# Substitutions in a minibinder against a bacterial spore coat protein

The target was a bacterial spore coat protein. Its site was a largely helical surface of mixed hydrophobic and charged residues, together with the N-terminus and a loop between helices.

Target sequence: MNEKTMVSDALAGVNGELKTFGDIIPQTENKELKQCLKQMRSQCEMTQEKLYQAAREKHYYVPAPKATREEIEHVKSILAQPRMS

Starting 64-residue minibinder: MDIRELPPELRKIIVEAMRQRYNLEQLLEQVEEEGEEAFTEADLDRIMAEAAARTPDDLDVYFQ

Here is the predicted structure of the unmutated complex.
Amino acid sequence: MNEKTMVSDALAGVNGELKTFGDIIPQTENKELKQCLKQMRSQCEMTQEKLYQAAREKHYYVPAPKATREEIEHVKSILAQPRMS
Amino acid sequence: MDIRELPPELRKIIVEAMRQRYNLEQLLEQVEEEGEEAFTEADLDRIMAEAAARTPDDLDVYFQ
């Protein structure tokens, strides 16, 4: 496994873990467990930022800001049309 | 590629991410086995103390 793949896999894993926190924290009733999960999420967010910056500096993982703009324009064109089910 | 061949700062970040994944998996297994109601302030204190005490430099423990 090369450096690019290692960084990409790690970043994808951390992003998946952040989704998991978002799913389970709101449903957690035990106060101590919820606090534990929130603290783990905070550390995961910091690590995600470090991985993101490392990937960006090495050109391994590039956010898709222009794809986001094109996606916005695509959604606008869909919303300008009648919607029927 | 061996992870030890990565630049030192990048290796450190990836080890950190692997440790976090392992710790989350262990926590979720504990909760699944014991139930959410069984989680205590002592469990929280233990996990927070472990997070503060150690960052391993070697991946062998966390490698799948």

All structures and outcomes were computed, and none was checked by experiment. Residues belong to the binder unless marked as the target's.

## 1. I13Q and F39N

Ile13, in helix 1, lay against target Lys50 and Leu51. Loop residue Phe39 contacted target Glu32, Leu33 and Cys36, and its backbone hydrogen-bonded to target Asn30. The design scored far below the start. Gln13 kept its neighbours, but Asn39 only grazed the surface, and Glu16 lost its salt bridge to target Lys50. Either polar replacement could have weakened hydrophobic packing.

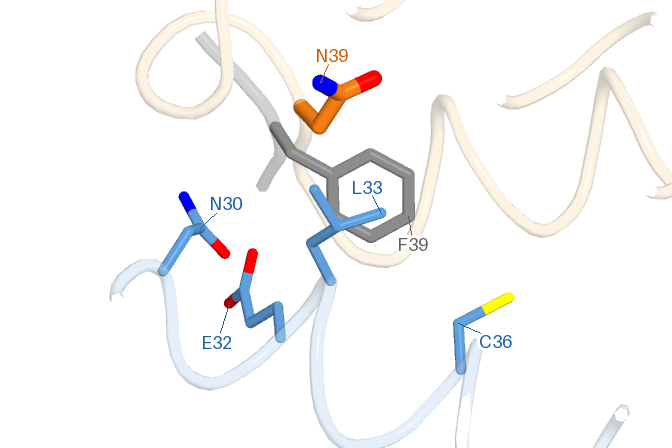
F39N near target Asn30, Glu32, Leu33 and Cys36, with the old side chain gray, the new one orange and target residues blue. Dashes in these pictures mark polar contacts in a single prediction; some don't hold up in repeat predictions, and the text doesn't count them.

## 2. F39S

Phe39, which covered target Glu32, Leu33 and Cys36, was replaced on its own. Predicted binding was weaker than for the start. Ser39 reached only target Leu33, and Ile47 parted from target Cys36, suggesting that this patch favored a large nonpolar side chain.

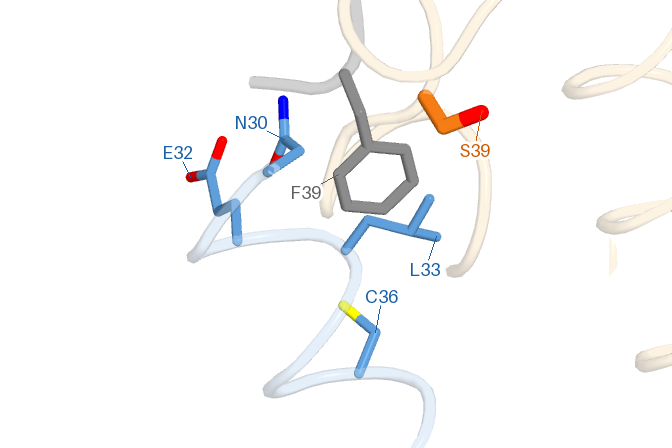
F39S beside target Asn30, Glu32, Leu33 and Cys36.

## 3. A17G

Ala17, in helix 1, lightly brushed target Val14, Thr47 and Leu51. The glycine variant scored about level with the start and was not adopted. Gly17 retained only a faint contact with target Thr47, so the methyl group probably contributed little.

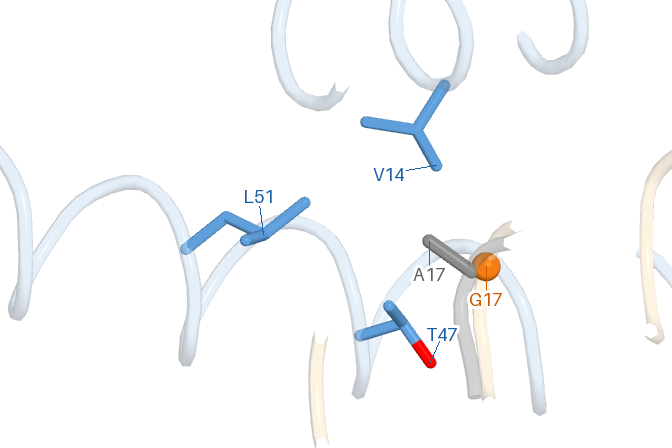
A17G with target Val14, Thr47 and Leu51.

## 4. A17R

The same alanine, just within reach of target Val14, Thr47 and Leu51, became arginine. This substitution was expected to hurt binding. Arg17 met target Gly13 and Thr47 and formed a salt bridge with target Glu17, but Leu24 lost contact with that glutamate and Ile47 with target Cys36. Accommodating the long side chain may have cost more than the charge pair returned.

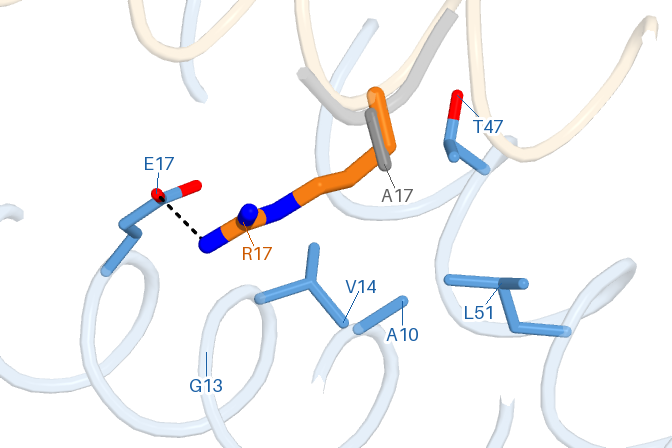
A17R among target Ala10, Gly13, Val14, Glu17, Thr47 and Leu51.

## 5. I13S and R21N

In helix 1, Ile13 rested on target Lys50 and Leu51, and Arg21 on target Glu17. By the model, the variant was less likely to bind than the start. Ser13 kept only target Leu51, while Asn21 stayed beside target Glu17 and hydrogen-bonded to it through the binder backbone. Reduced hydrophobic bulk or the loss of a complementary charge could have been responsible.

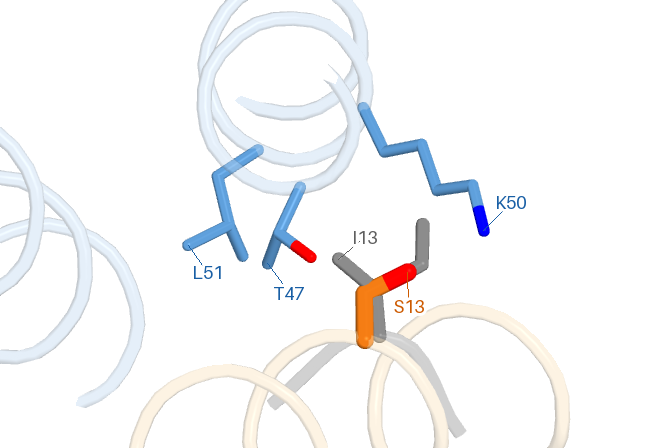
I13S with target Thr47, Lys50 and Leu51.

## 6. L27W and T40H

Leu27, in helix 1, nestled among target Leu33, Leu37 and Met40, while loop residue Thr40 skimmed target Glu32. The design was inferior to the start by the score. Trp27 kept target Leu33 and Met40 but lost target Leu37, and His40 made no lasting contact. The indole may have fitted this patch less well than leucine, although its effect was not isolated.

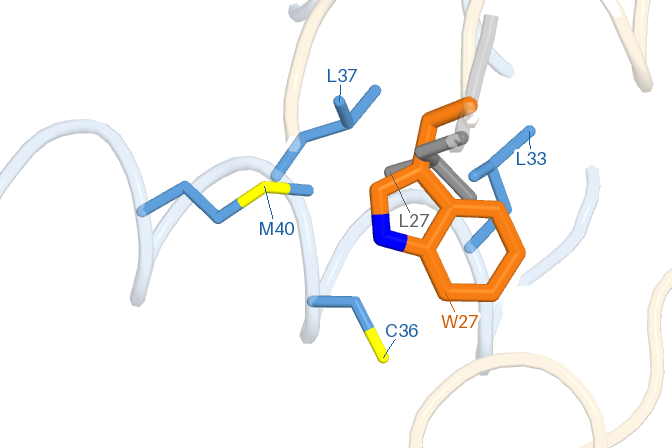
L27W against target Leu33, Cys36, Leu37 and Met40.

## 7. L6R and E16S

Leu6, in the N-terminal loop, touched target Glu3 and Met6. Glu16, in helix 1, formed a hydrogen bond with target Thr47 and a salt bridge with target Lys50. The pair scored below the start. Arg6 merely approached target Lys58, Ser16 disengaged, and Met1 lost contacts at the target's N-terminus. New contacts, including Met18 with target Ala10, apparently did not offset these nonpolar and polar losses.

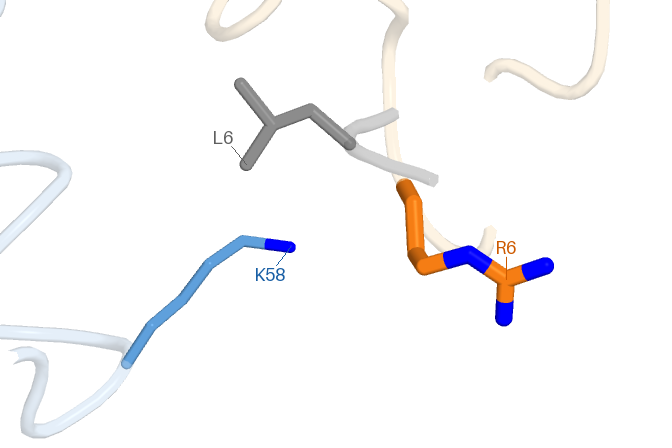
L6R near target Lys58, with the old binder overlaid on the new pose.

## 8. M1W and E36D

Met1 shared a backbone hydrogen bond with target Met1 and contacted target Asn2, Glu3 and Met6. Loop residue Glu36 hydrogen-bonded to the backbone of target Glu29 and Asn30. Predicted binding was much weaker than for the start. Trp1 lay on target Met1 and Met6 without the backbone pairing, and Asp36 held only target Asn30. Aspartate was perhaps too short to reach the target backbone, but either substitution could explain the decline.

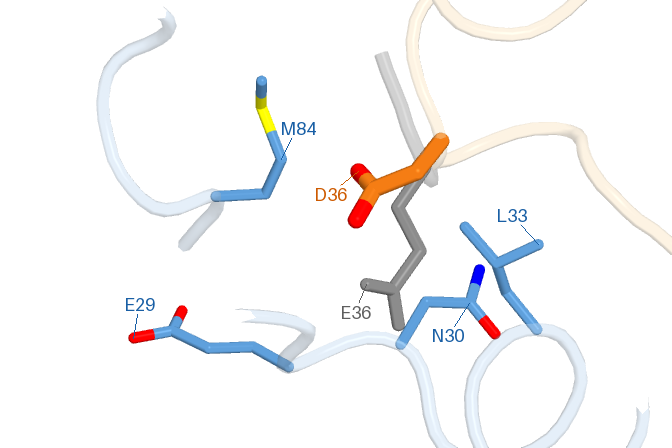
E36D with target Glu29, Asn30, Leu33 and Met84, the old binder overlaid on the new pose.

## 9. E37K

Loop residue Glu37 had only marginal contact with target Asn30. Reversing its charge gave a design that scored below the start. Lys37 was equally peripheral, and Leu27 lost contact with target Met40. The local contacts did not explain the result.

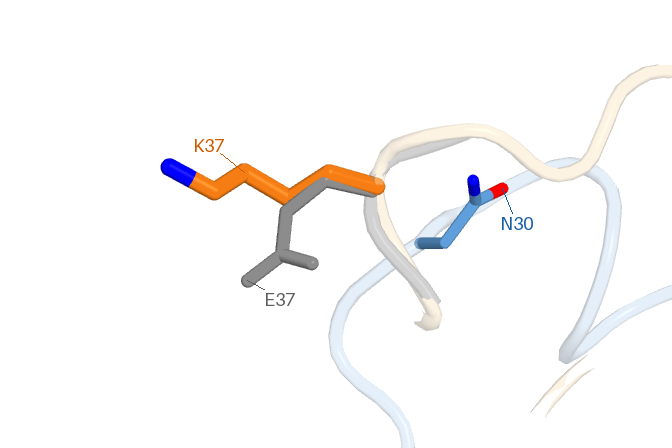
E37K next to target Asn30.

## 10. E41F

Glu41, in helix 2, scarcely reached target Glu32. The variant scored above the start and became the best design so far. Phe41 settled against target Glu32, Gln35 and Cys36, and its backbone hydrogen-bonded to that glutamate. Replacing a carboxylate near an acidic residue with a ring plausibly relieved repulsion and buried more surface. E41F was carried forward.

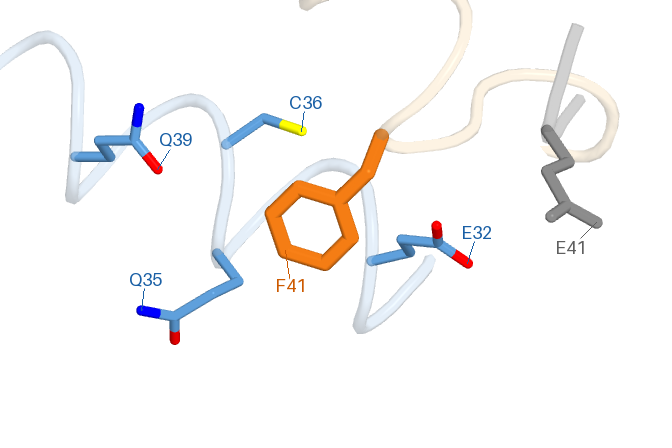
E41F with target Glu32, Gln35, Cys36 and Gln39, the old binder overlaid on the new pose.

## 11. L6H and L24V

Leu6 adjoined target Glu3 and Met6, and Leu24, in helix 1, contacted target Glu17, Thr20, Phe21 and Met40. By the model, this variant was far less likely to bind than the best design so far. His6 had no persistent partner, and Val24 lost target Thr20. Poorer N-terminal packing or valine's shorter reach and lower helix propensity might have contributed.

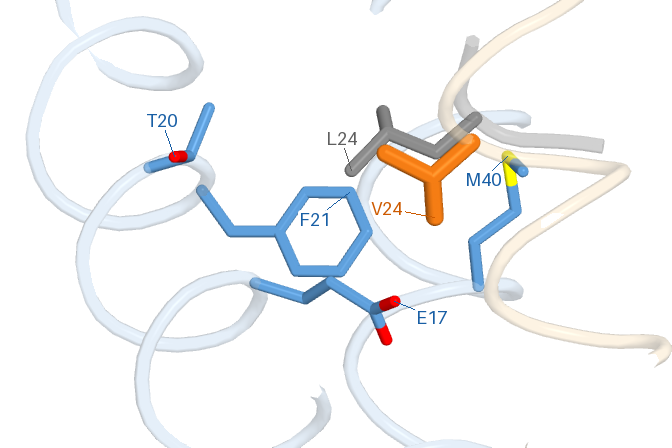
L24V among target Glu17, Thr20, Phe21 and Met40.

## 12. M1Q, Q20Y and E37Y

Met1 lay along the target's N-terminus, Gln20 in helix 1 hydrogen-bonded to target Thr47 and the backbone of target Gln43, and Glu37 grazed target Asn30. Together, the substitutions were expected to hurt greatly. Gln1 kept the backbone pairing with less packing, Tyr20 touched the same partners without hydrogen bonds, and Tyr37 gained a hydrogen bond to target Glu29. Losing the polar contacts of Gln20 was one possible cause among several.

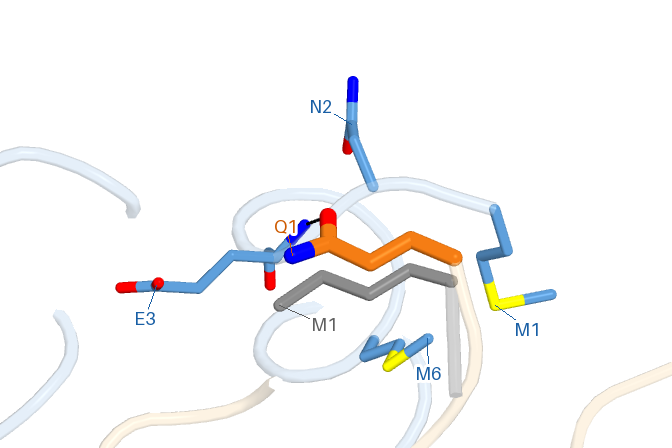
M1Q beside target Met1, Asn2, Glu3 and Met6.

## 13. L28E and F41Y

Leu28, in helix 1, sat at the fringe of target Thr20 and Ile24, while Phe41 covered target Glu32, Gln35 and Cys36. The result scored far below the best design so far. Glu28 remained marginal, Tyr41 engaged only target Glu32, and Glu16 lost its hydrogen bond and salt bridge. The hydroxyl, bonded to target Glu32, may have redirected the ring, though the new charge near target Ile24 could also have mattered.

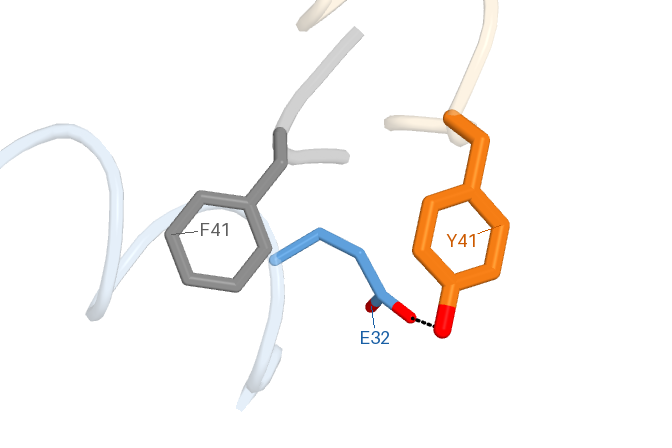
F41Y with target Glu32, the old binder overlaid on the new pose.

## 14. P7S, F41I and A52S

Loop residue Pro7 touched target Glu3, Phe41 lay over target Glu32, Gln35 and Cys36, and Ala52 in helix 2 had no regular partner. The design was markedly inferior by the score. Ser7 loosened from target Glu3, Ile41 kept only target Glu32, and Ser52 stayed uninvolved. Reduced coverage at position 41 was a plausible cause, as was destabilization of the binder by the serines.

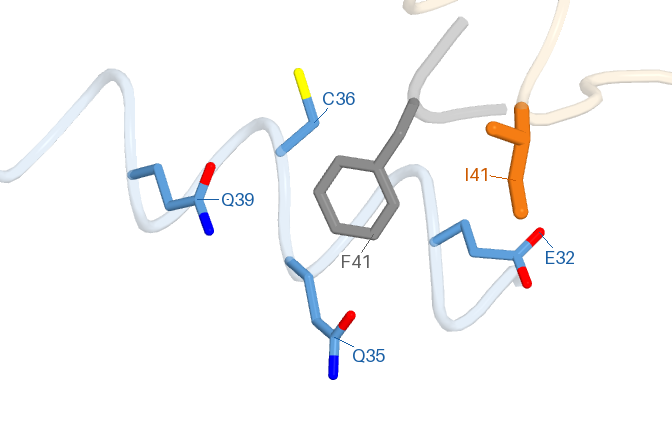
F41I near target Glu32, Gln35, Cys36 and Gln39.

## 15. I3L and L44Y

Loop residue Ile3 contacted target Met6, and Leu44, in helix 2, contacted target Cys36 and Met40. Predicted binding was stronger, and both substitutions joined E41F in the best design so far. Leu3 and Tyr44 kept the same partners, while Glu36 regained contact with target Leu33. Closer shape matching may have helped, but neither substitution could be credited alone.

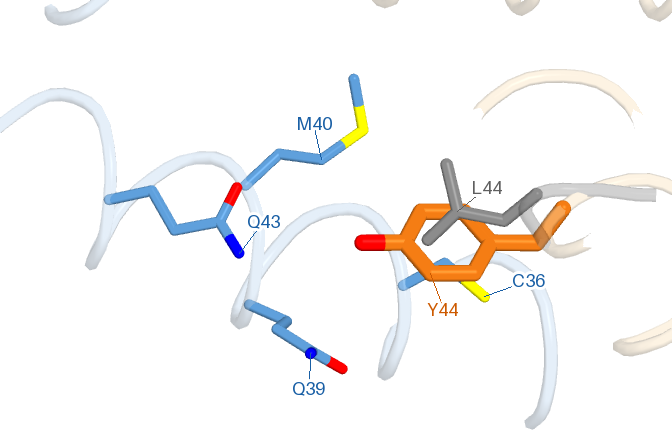
L44Y with target Cys36, Gln39, Met40 and Gln43, the old binder overlaid on the new pose.

## 16. D2N

Asp2, in the N-terminal loop, touched target Met1 and Met6 and hydrogen-bonded to the backbone of the former. Predicted binding was essentially unchanged, and the substitution was not kept. Asn2 made no stable contact, but Met1 gained target Asn2 and Glu3, which possibly compensated.

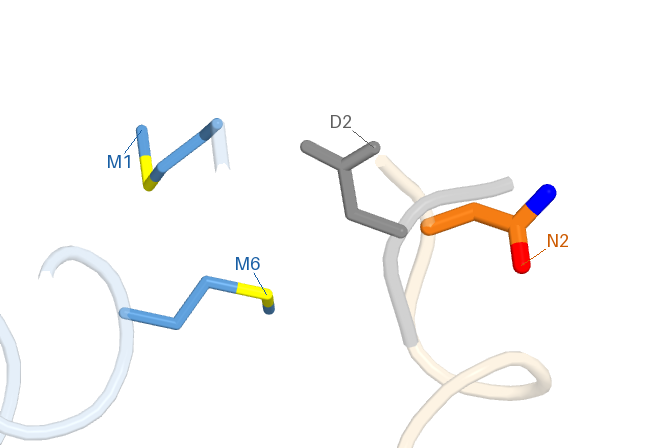
D2N beside target Met1 and Met6.

## 17. D2R, N23A and R54L

Asp2 engaged target Met1 and Met6, Asn23 in helix 1 brushed target Met40, and loop residue Arg54 had no consistent partner. The combination was superior by the score and became the best design so far. Arg2 only skimmed target Met6, Ala23 remained marginal, and Leu54 stayed off the interface. Met1 recovered its backbone pairing and contacts with target Asn2 and Glu3. The new side chains' contacts did not explain the gain, which may have been indirect, for example through alanine's preference for helices.

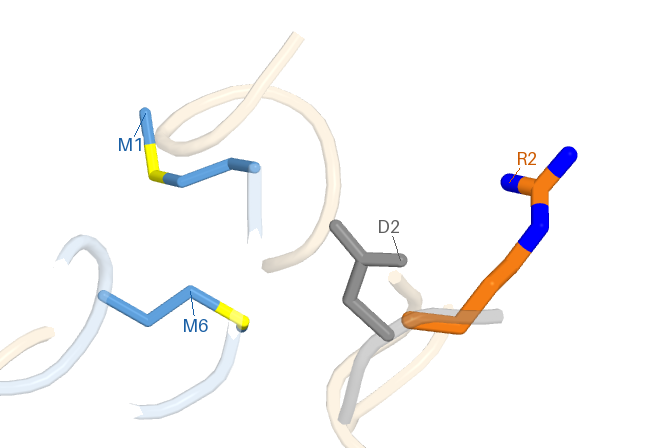
D2R beside target Met1 and Met6.

## 18. L3F and F41H

Leu3 rested on target Met6, while Phe41 contacted target Cys36 and hydrogen-bonded through its backbone to target Glu32. The variant scored below the best design so far. Phe3 made only slight contact with target Met6, whereas His41 preserved the interactions of phenylalanine. A poorer fit at position 3 or a more polar ring at position 41 could have been the cause.

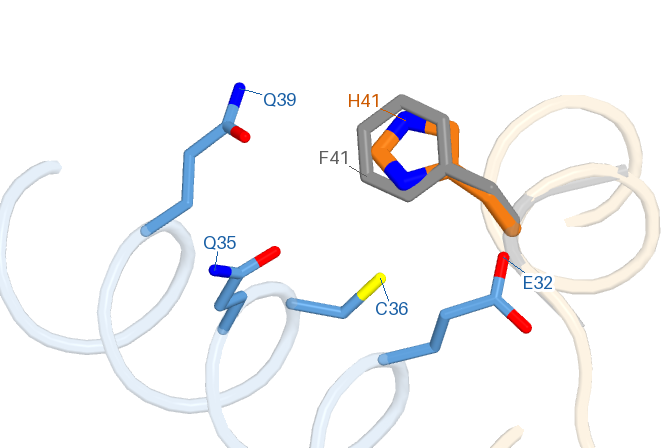
F41H with target Glu32, Gln35, Cys36 and Gln39.

## Overall design and target preferences

Design 17 was the best overall and scored far above the start. It carried D2R, I3L, N23A, E41F, L44Y and R54L.

Final sequence: MRLRELPPELRKIIVEAMRQRYALEQLLEQVEEEGEEAFTFADYDRIMAEAAALTPDDLDVYFQ

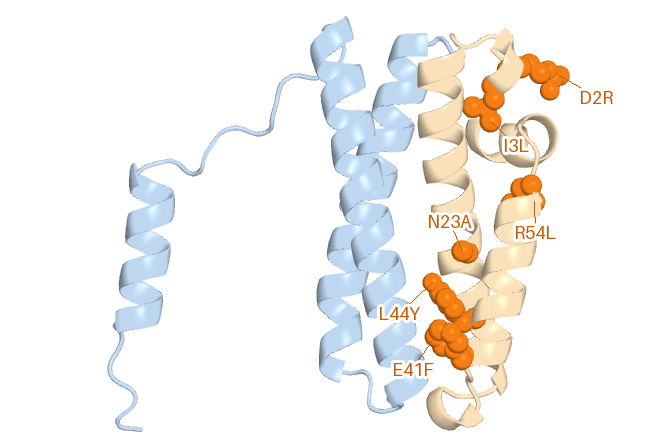
The final complex, with the target pale blue, the binder pale orange and side chains that differ from the start as orange spheres.

The predictions favored hydrophobic coverage of target Leu33, Cys36 and Met40, supplied by aliphatic Leu24 and Leu27 and aromatic Phe39, Phe41 and Tyr44. Single substitutions supported the two phenylalanines, whereas evidence for the others came from combined changes. Nonpolar Met1, Leu3 and Leu6 gathered around target Met6, and Ile13 lay against target Leu51.

The favored polar contacts joined Glu16 to target Thr47 and Lys50, Gln20 to target Thr47, Arg21 to target Glu17, and Glu36 to the backbone of target Glu29 and Asn30.

The predictions argued against a small polar residue at position 39, arginine at 17 and lysine at 37. Less directly, they disfavored polar replacements at 6 and 13, bulkier rings at 1, 3, 20 and 27, shorter side chains at 16, 24 and 36, and tyrosine, isoleucine or histidine in place of Phe41.